Interviewer: How does a binder grip a surface that mixes greasy side chains, charged groups and backbone that would otherwise bond with water? Our target is 6-carboxy-5,6,7,8-tetrahydropterin synthase, and our binder is a nanobody.

Target sequence: MPIIRATRYHDISCGHRVVDHEGKCQFLHGHNYRVHFHCEADALDHLGRIIDFGVIKSTLCQWLEDNWDHRMVLWHRDPLLPALLVIEPSIVTVPFNPTAENIAAHLLTVVGPQVLPPTVRLVRVVVDETRKCSCEAAI

Starting nanobody: QLQLVESGGGLVQAGGSLRLSCTASGSTVAMGWFRQGPGKEREFVAYITLDDGTIYYADSVKGRFTISRDNAKNTLYLQMNSLKSEDTAVYYCAAIGSGPNPRLVWGKGTRVTVSS

Predicted structure:
Amino acid sequence: MPIIRATRYHDISCGHRVVDHEGKCQFLHGHNYRVHFHCEADALDHLGRIIDFGVIKSTLCQWLEDNWDHRMVLWHRDPLLPALLVIEPSIVTVPFNPTAENIAAHLLTVVGPQVLPPTVRLVRVVVDETRKCSCEAAI
Amino acid sequence: QLQLVESGGGLVQAGGSLRLSCTASGSTVAMGWFRQGPGKEREFVAYITLDDGTIYYADSVKGRFTISRDNAKNTLYLQMNSLKSEDTAVYYCAAIGSGPNPRLVWGKGTRVTVSS
């Protein structure tokens, strides 16, 4: 039987930094991230679908839109965070150093299971950080 | 929903000591103390992460204030020693809740007045 996947991407603008980075990524900066979601199911539905693409939009893509888009995303251990929270309370905190790899893994292992119907699994997340560079997490 | 309750504020003489407490109603990944003096903007005082115990202090309080936590009581402390009149403020507990979309939550504050 072939592997059947439904895919959709979503674009967000985020600020971040990588704590203790050797180069320029140690400074606060931003990316236009493109996030690709790849979903599978054990069986197709009664219409022959893994999931309606509108549901990927309303769950995974909407989560990004509501939670990370136009936000600064910082590690909760970032030494800059306490001072920044005074002036920018809209900062989103994450339990990891926000590398593209960790972002992909978090979306795959935490956000996907939380927002998708139980019959659908998020199996691969690709995060395009720039036009040339991407990271992926997969099951 | 996460709620924070501060206590321990009061009137104290310069050079004295005071201990603030903050009890959280739910699970947190980081907590801290902030303060706002009369006519001033809110400022960072001390911060602790709960996964590895990393601690940060504002320069103005280093060596005088100690942040700590009792995990069993879900309670954050601020031990304030060698108090100065500049430390007069409303002190706010803040926490970052656990979960997939953690948000910063503030307590209502407790007043500390340092008299000379």

Designer: Every structure and outcome here is computed, and none has been confirmed by experiment. Numbering runs sequentially along each chain, without an antibody scheme. Each variant is compared with its parent, the best design so far.

Interviewer: What do T54N and G99L do?

Designer: Thr54 grazes target Arg77, and Gly99 has no steady partner. The pair is computed to be favorable, and this variant becomes the parent. Asn54 makes no lasting contact, while Leu99 rests against target Pro95 and Val110. Burying that nonpolar patch may help, though neither mutation is tested alone.

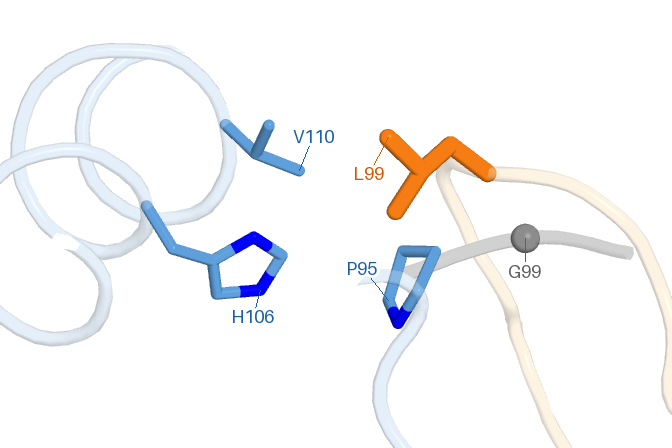
G99L beside target Pro95, His106 and Val110, with the old side chain gray, the new orange and the target blue. Each close-up shows one of several predicted models, with close polar atoms joined by dashes; only those that persist from model to model count as bonds in the text.

Interviewer: And D52N with P102S?

Designer: Asp52 forms a salt bridge with target Arg77, and Pro102's backbone hydrogen-bonds to target Thr93. Predicted affinity falls. Ser102 adds a backbone-to-backbone bond with Thr93, but neutral Asn52 loses the salt bridge, which may outweigh that gain.

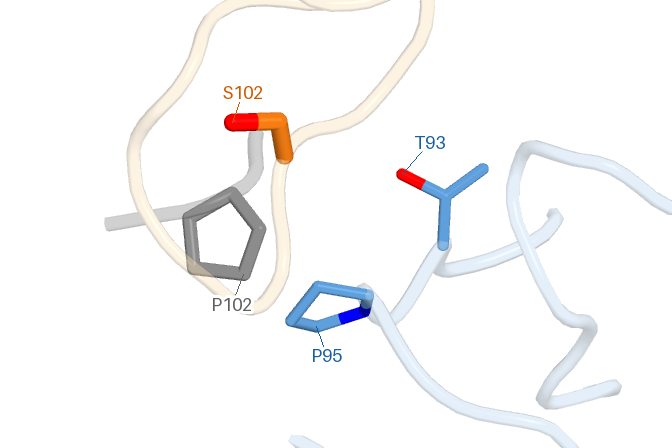
P102S with target Thr93 and Pro95.

Interviewer: Suppose P102S comes with T28V?

Designer: Thr28 has no stable contact, and Pro102 bonds to target Thr93. This variant scores below the parent. The extra backbone bond reappears and Val28 finds no partner, so the contacts offer no clear explanation.

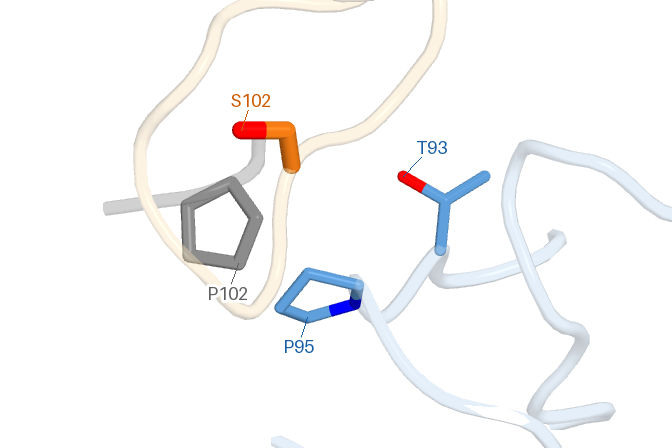
P102S near target Thr93 and Pro95.

Interviewer: What about D51A and I96Y?

Designer: Asp51 hydrogen-bonds to target His76 and pairs with Arg77; Ile96 touches target Thr93. The variant is computed to be strongly unfavorable, with no reliable placement on the target. Lost charge pairing or tyrosine's bulk could be responsible.

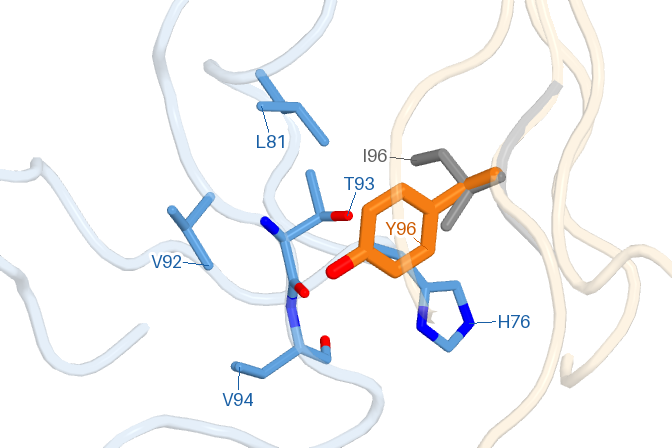
I96Y laid onto the parent's pose, near target His76, Leu81 and Thr93.

Interviewer: How do Y47T and T49Q fare?

Designer: Tyr47 bonds to the backbone of target His76 and leans on Pro82; Thr49 touches target His76 and Arg77. Predicted affinity falls sharply, and no convincing pose emerges. Threonine probably cannot match tyrosine's reach, although Gln49 may contribute.

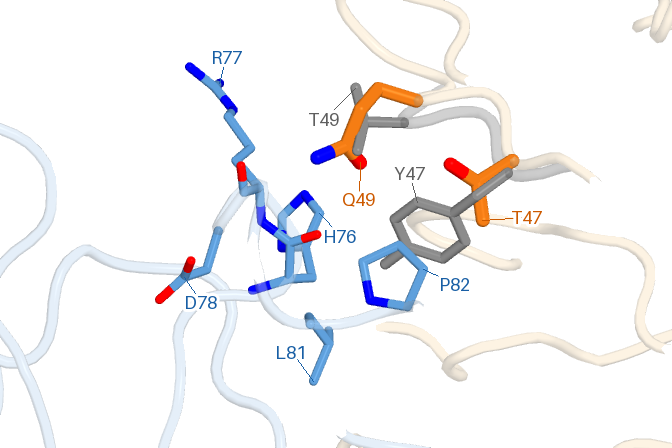
Y47T and T49Q laid onto the parent's pose, near target His76, Arg77 and Pro82.

Interviewer: And I96L with N101R?

Designer: Ile96 sits against target Thr93, and Asn101 brushes target Gln114. The variant scores far below the parent, with its pose uncertain. Either altered branching or a long, charged side chain might fit poorly.

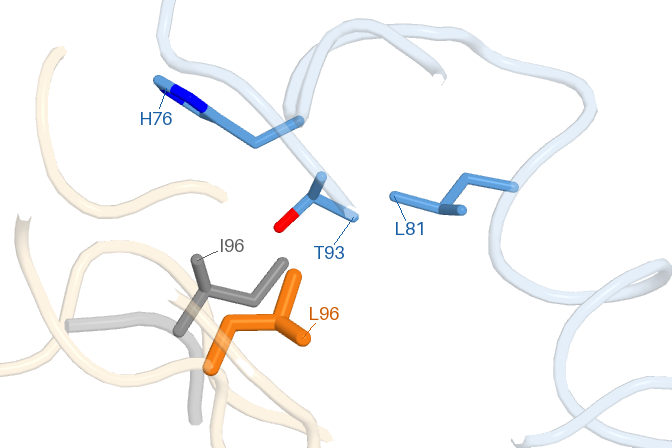
I96L with target His76, Leu81 and Thr93.

Interviewer: What happens with P102S and L104A?

Designer: Pro102 bonds to target Thr93, and Leu104 touches target Leu85. The modelled interaction gets stronger, so both mutations carry forward. Ala104 still reaches Leu85, and Ser102 pairs backbones with Thr93, plausibly through the amide hydrogen that proline lacks. Binder Pro100 now meets target Pro95 and His106, and binder Asn101 meets target Trp63, though Leu99 leaves Pro95. P102S also appears in two unfavorable variants, so it cannot take sole credit.

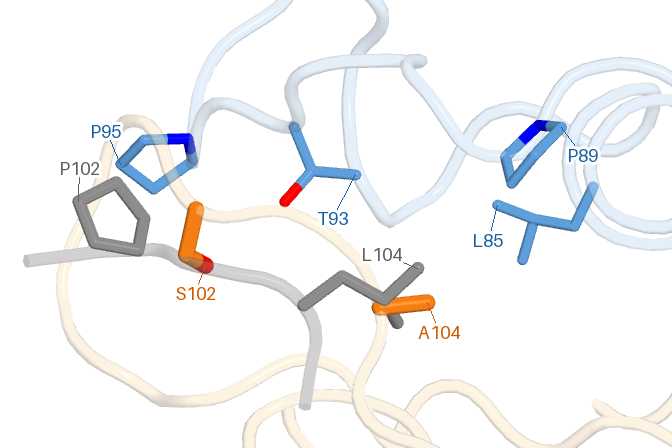
P102S and L104A with target Leu85, Pro89, Thr93 and Pro95.

Interviewer: What of Y47F and N101I?

Designer: Tyr47 holds target His76 and Pro82. Asn101 now nestles against target Trp63 and Trp68, hydrogen-bonds to Trp68 and His106, and pairs backbones with Thr93. The combination is predicted to be deleterious. Both replacements keep nonpolar contacts but lose their hydrogen bonds, suggesting that packing alone is a poor substitute.

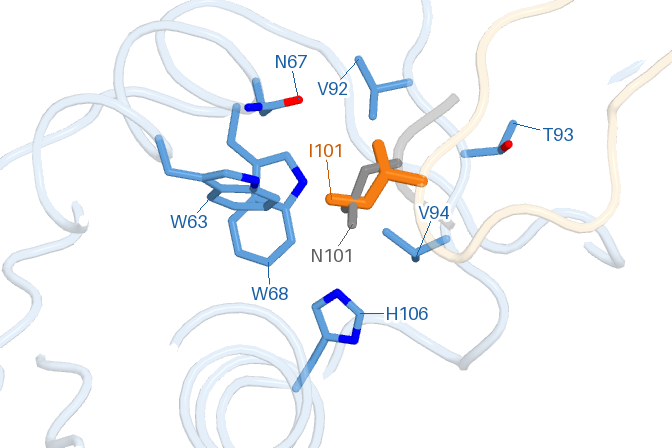
N101I among target Trp63, Trp68, Thr93 and His106.

Interviewer: And Y47V with R103A?

Designer: Tyr47 spans target His76 and Pro82, while Arg103 lies against target Ser90. Predicted affinity falls steeply, leaving no trustworthy pose. Valine lacks both ring and hydroxyl, a plausible cause, but shortening Arg103 may matter too.

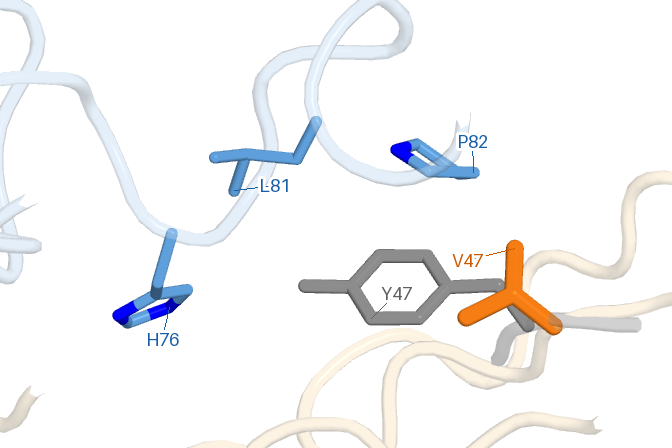
Y47V with target His76, Leu81 and Pro82.

Interviewer: How about Y47Q and D52K?

Designer: Tyr47 has those same partners, and Asp52 pairs with target Arg77. This is computed to be highly unfavorable, and the complex has no dependable arrangement. Lysine could repel Arg77, while glutamine gives up the aromatic ring.

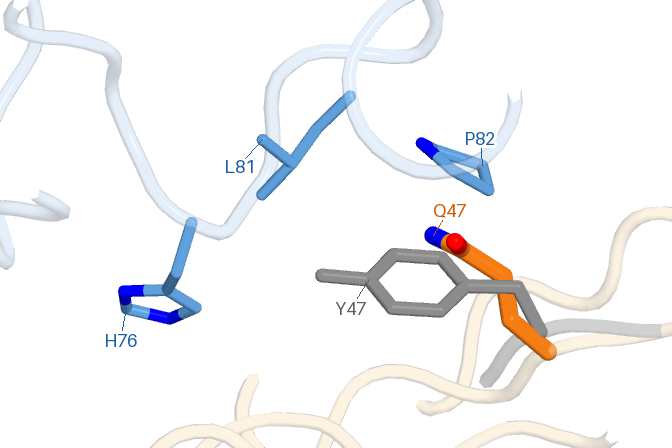
Y47Q laid onto the parent's pose, near target His76, Leu81 and Pro82.

Interviewer: What follows from V29A and N101G?

Designer: Val29 touches target His76, and Asn101 engages target Trp63, Trp68, Thr93 and His106. The modelled interaction gets much weaker. Ala29 still meets His76, but Gly101 retains only the backbone bond to Thr93, which points toward the missing asparagine side chain.

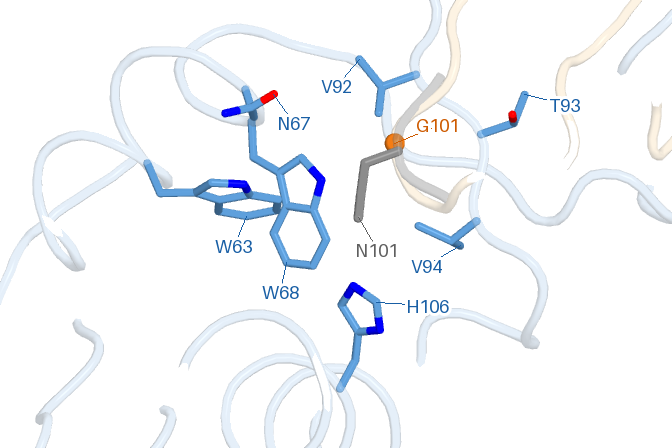
N101G among target Trp63, Trp68, Thr93 and His106.

Interviewer: And A30G with D51E?

Designer: Ala30 skims target His76, and Asp51 engages both His76 and Arg77. The variant scores below the parent. Gly30 has no steady contact. Glu51 keeps the hydrogen bond and salt bridge, but binder Tyr47 loses its bond to His76, perhaps because the longer acid shifts the fit.

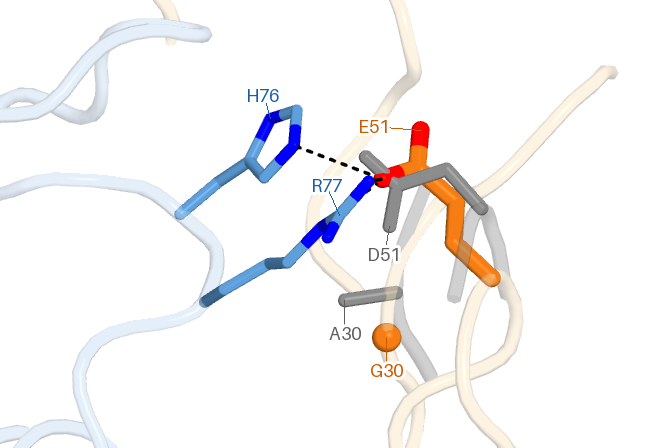
A30G and D51E with target His76 and Arg77.

Interviewer: What do D52L and R103K do?

Designer: Asp52 pairs with target Arg77, and Arg103 touches target Ser90. They are predicted to be strongly deleterious. Leu52 meets Arg77 without a salt bridge, and Lys103, still on Ser90, approaches the like charge of target Arg71. Both electrostatic changes may cost something.

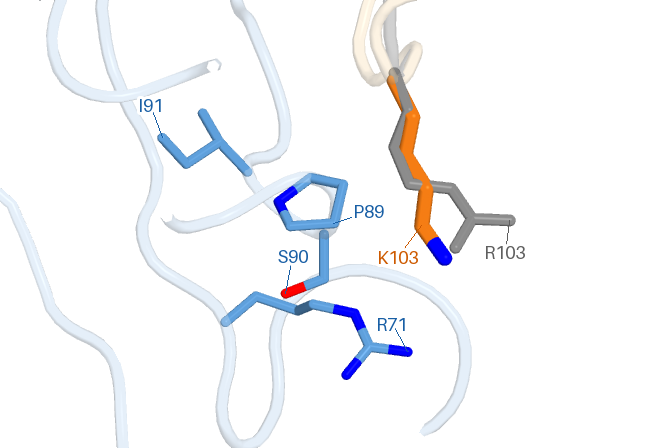
R103K with target Arg71 and Ser90.

Interviewer: And I96V with S102A?

Designer: Ile96 rests on target Thr93, to which Ser102's backbone bonds. Predicted affinity falls a long way. Val96 and Ala102 preserve those contacts, so the drop remains unexplained.

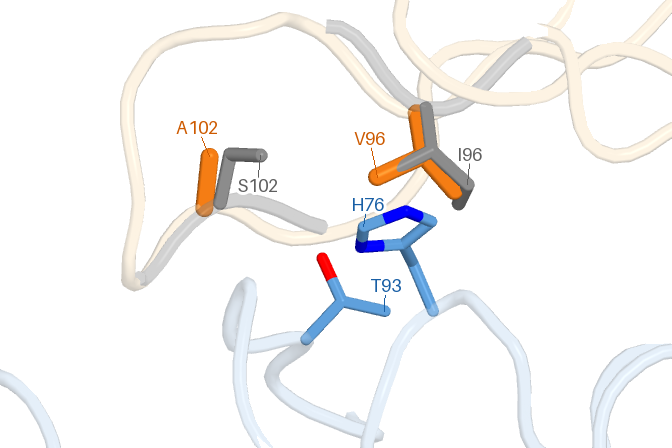
I96V and S102A with target His76 and Thr93.

Interviewer: How do V29D and N101L compare?

Designer: Val29 meets target His76; Asn101 holds the target's two tryptophans, Thr93 and His106. The modelled interaction gets weaker. Asp29 stays on His76, but Leu101 has no steady partner, and binder Leu99 replaces Pro100 against target Pro95 and His106. The loop seems to rearrange without its polar anchor.

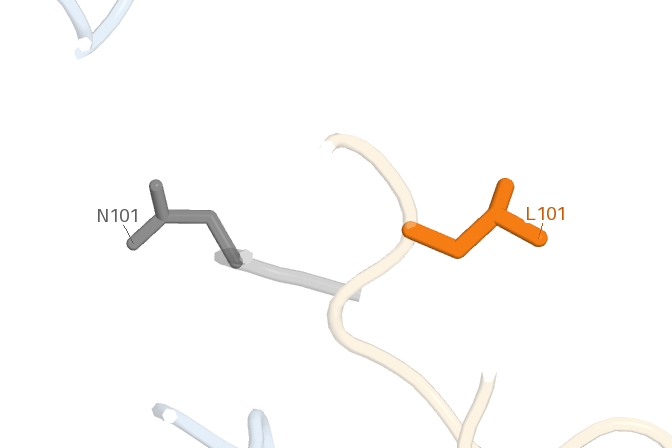
N101L, with the parent laid onto the new pose and no target residue close enough to draw.

Interviewer: And N101L with S102K?

Designer: Both original residues pair backbones with target Thr93, alongside Asn101's aromatic contacts. The variant scores far below the parent. Leu101 touches only target Pro95, and Lys102 hardly reaches Thr93. Losing the backbone pairing at both positions probably contributes.

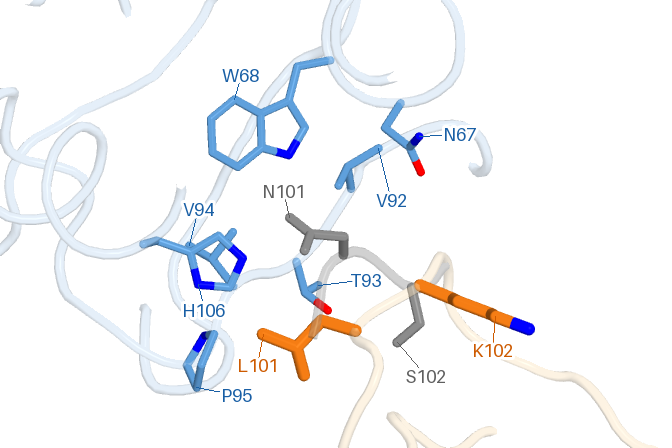
N101L and S102K near target Trp68, Thr93, Pro95 and His106.

Interviewer: What about T49L and R103N?

Designer: Thr49 touches target Arg77, and Arg103 touches target Ser90. The pair is computed to be unfavorable. Leu49 keeps its contact and Asn103 bonds to the target backbone at Pro89, Ser90 and Ile91, yet binder Tyr47 loses its bond to His76. The new bonds may not repay that loss and the cost of shedding water.

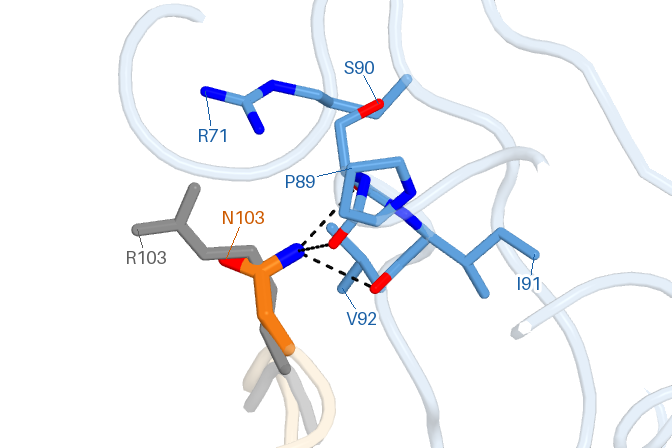
R103N with target Pro89, Ser90 and Ile91.

Interviewer: Which design comes out best overall?

Designer: The one carrying T54N, G99L, P102S and L104A. It scores far above the start, and its interface is predicted with confidence.

Final sequence: QLQLVESGGGLVQAGGSLRLSCTASGSTVAMGWFRQGPGKEREFVAYITLDDGNIYYADSVKGRFTISRDNAKNTLYLQMNSLKSEDTAVYYCAAIGSLPNSRAVWGKGTRVTVSS

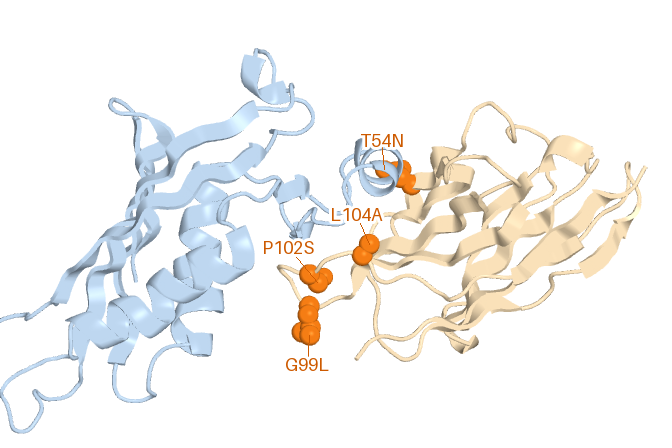
The final complex, with the target pale blue, the binder pale orange and mutated side chains as orange spheres.

Interviewer: So what does this target want from a binder?

Designer: The predictions favor aspartates at binder positions 51 and 52 facing target Arg77, and tyrosine at 47 to reach both the target's His76 backbone and Pro82. They favor Asn101 against the target's tryptophans and His106, with Asn101 and Ser102 pairing backbones with target Thr93. Ile96 also rests on Thr93, and a small alanine at 104 suffices against target Leu85.

They disfavor removing those acids, replacing Tyr47 or Ile96, and putting hydrophobic residues or glycine at 101. Even conservative substitutions deserve caution. Because the mutations all come in pairs, each preference for a single position remains an inference.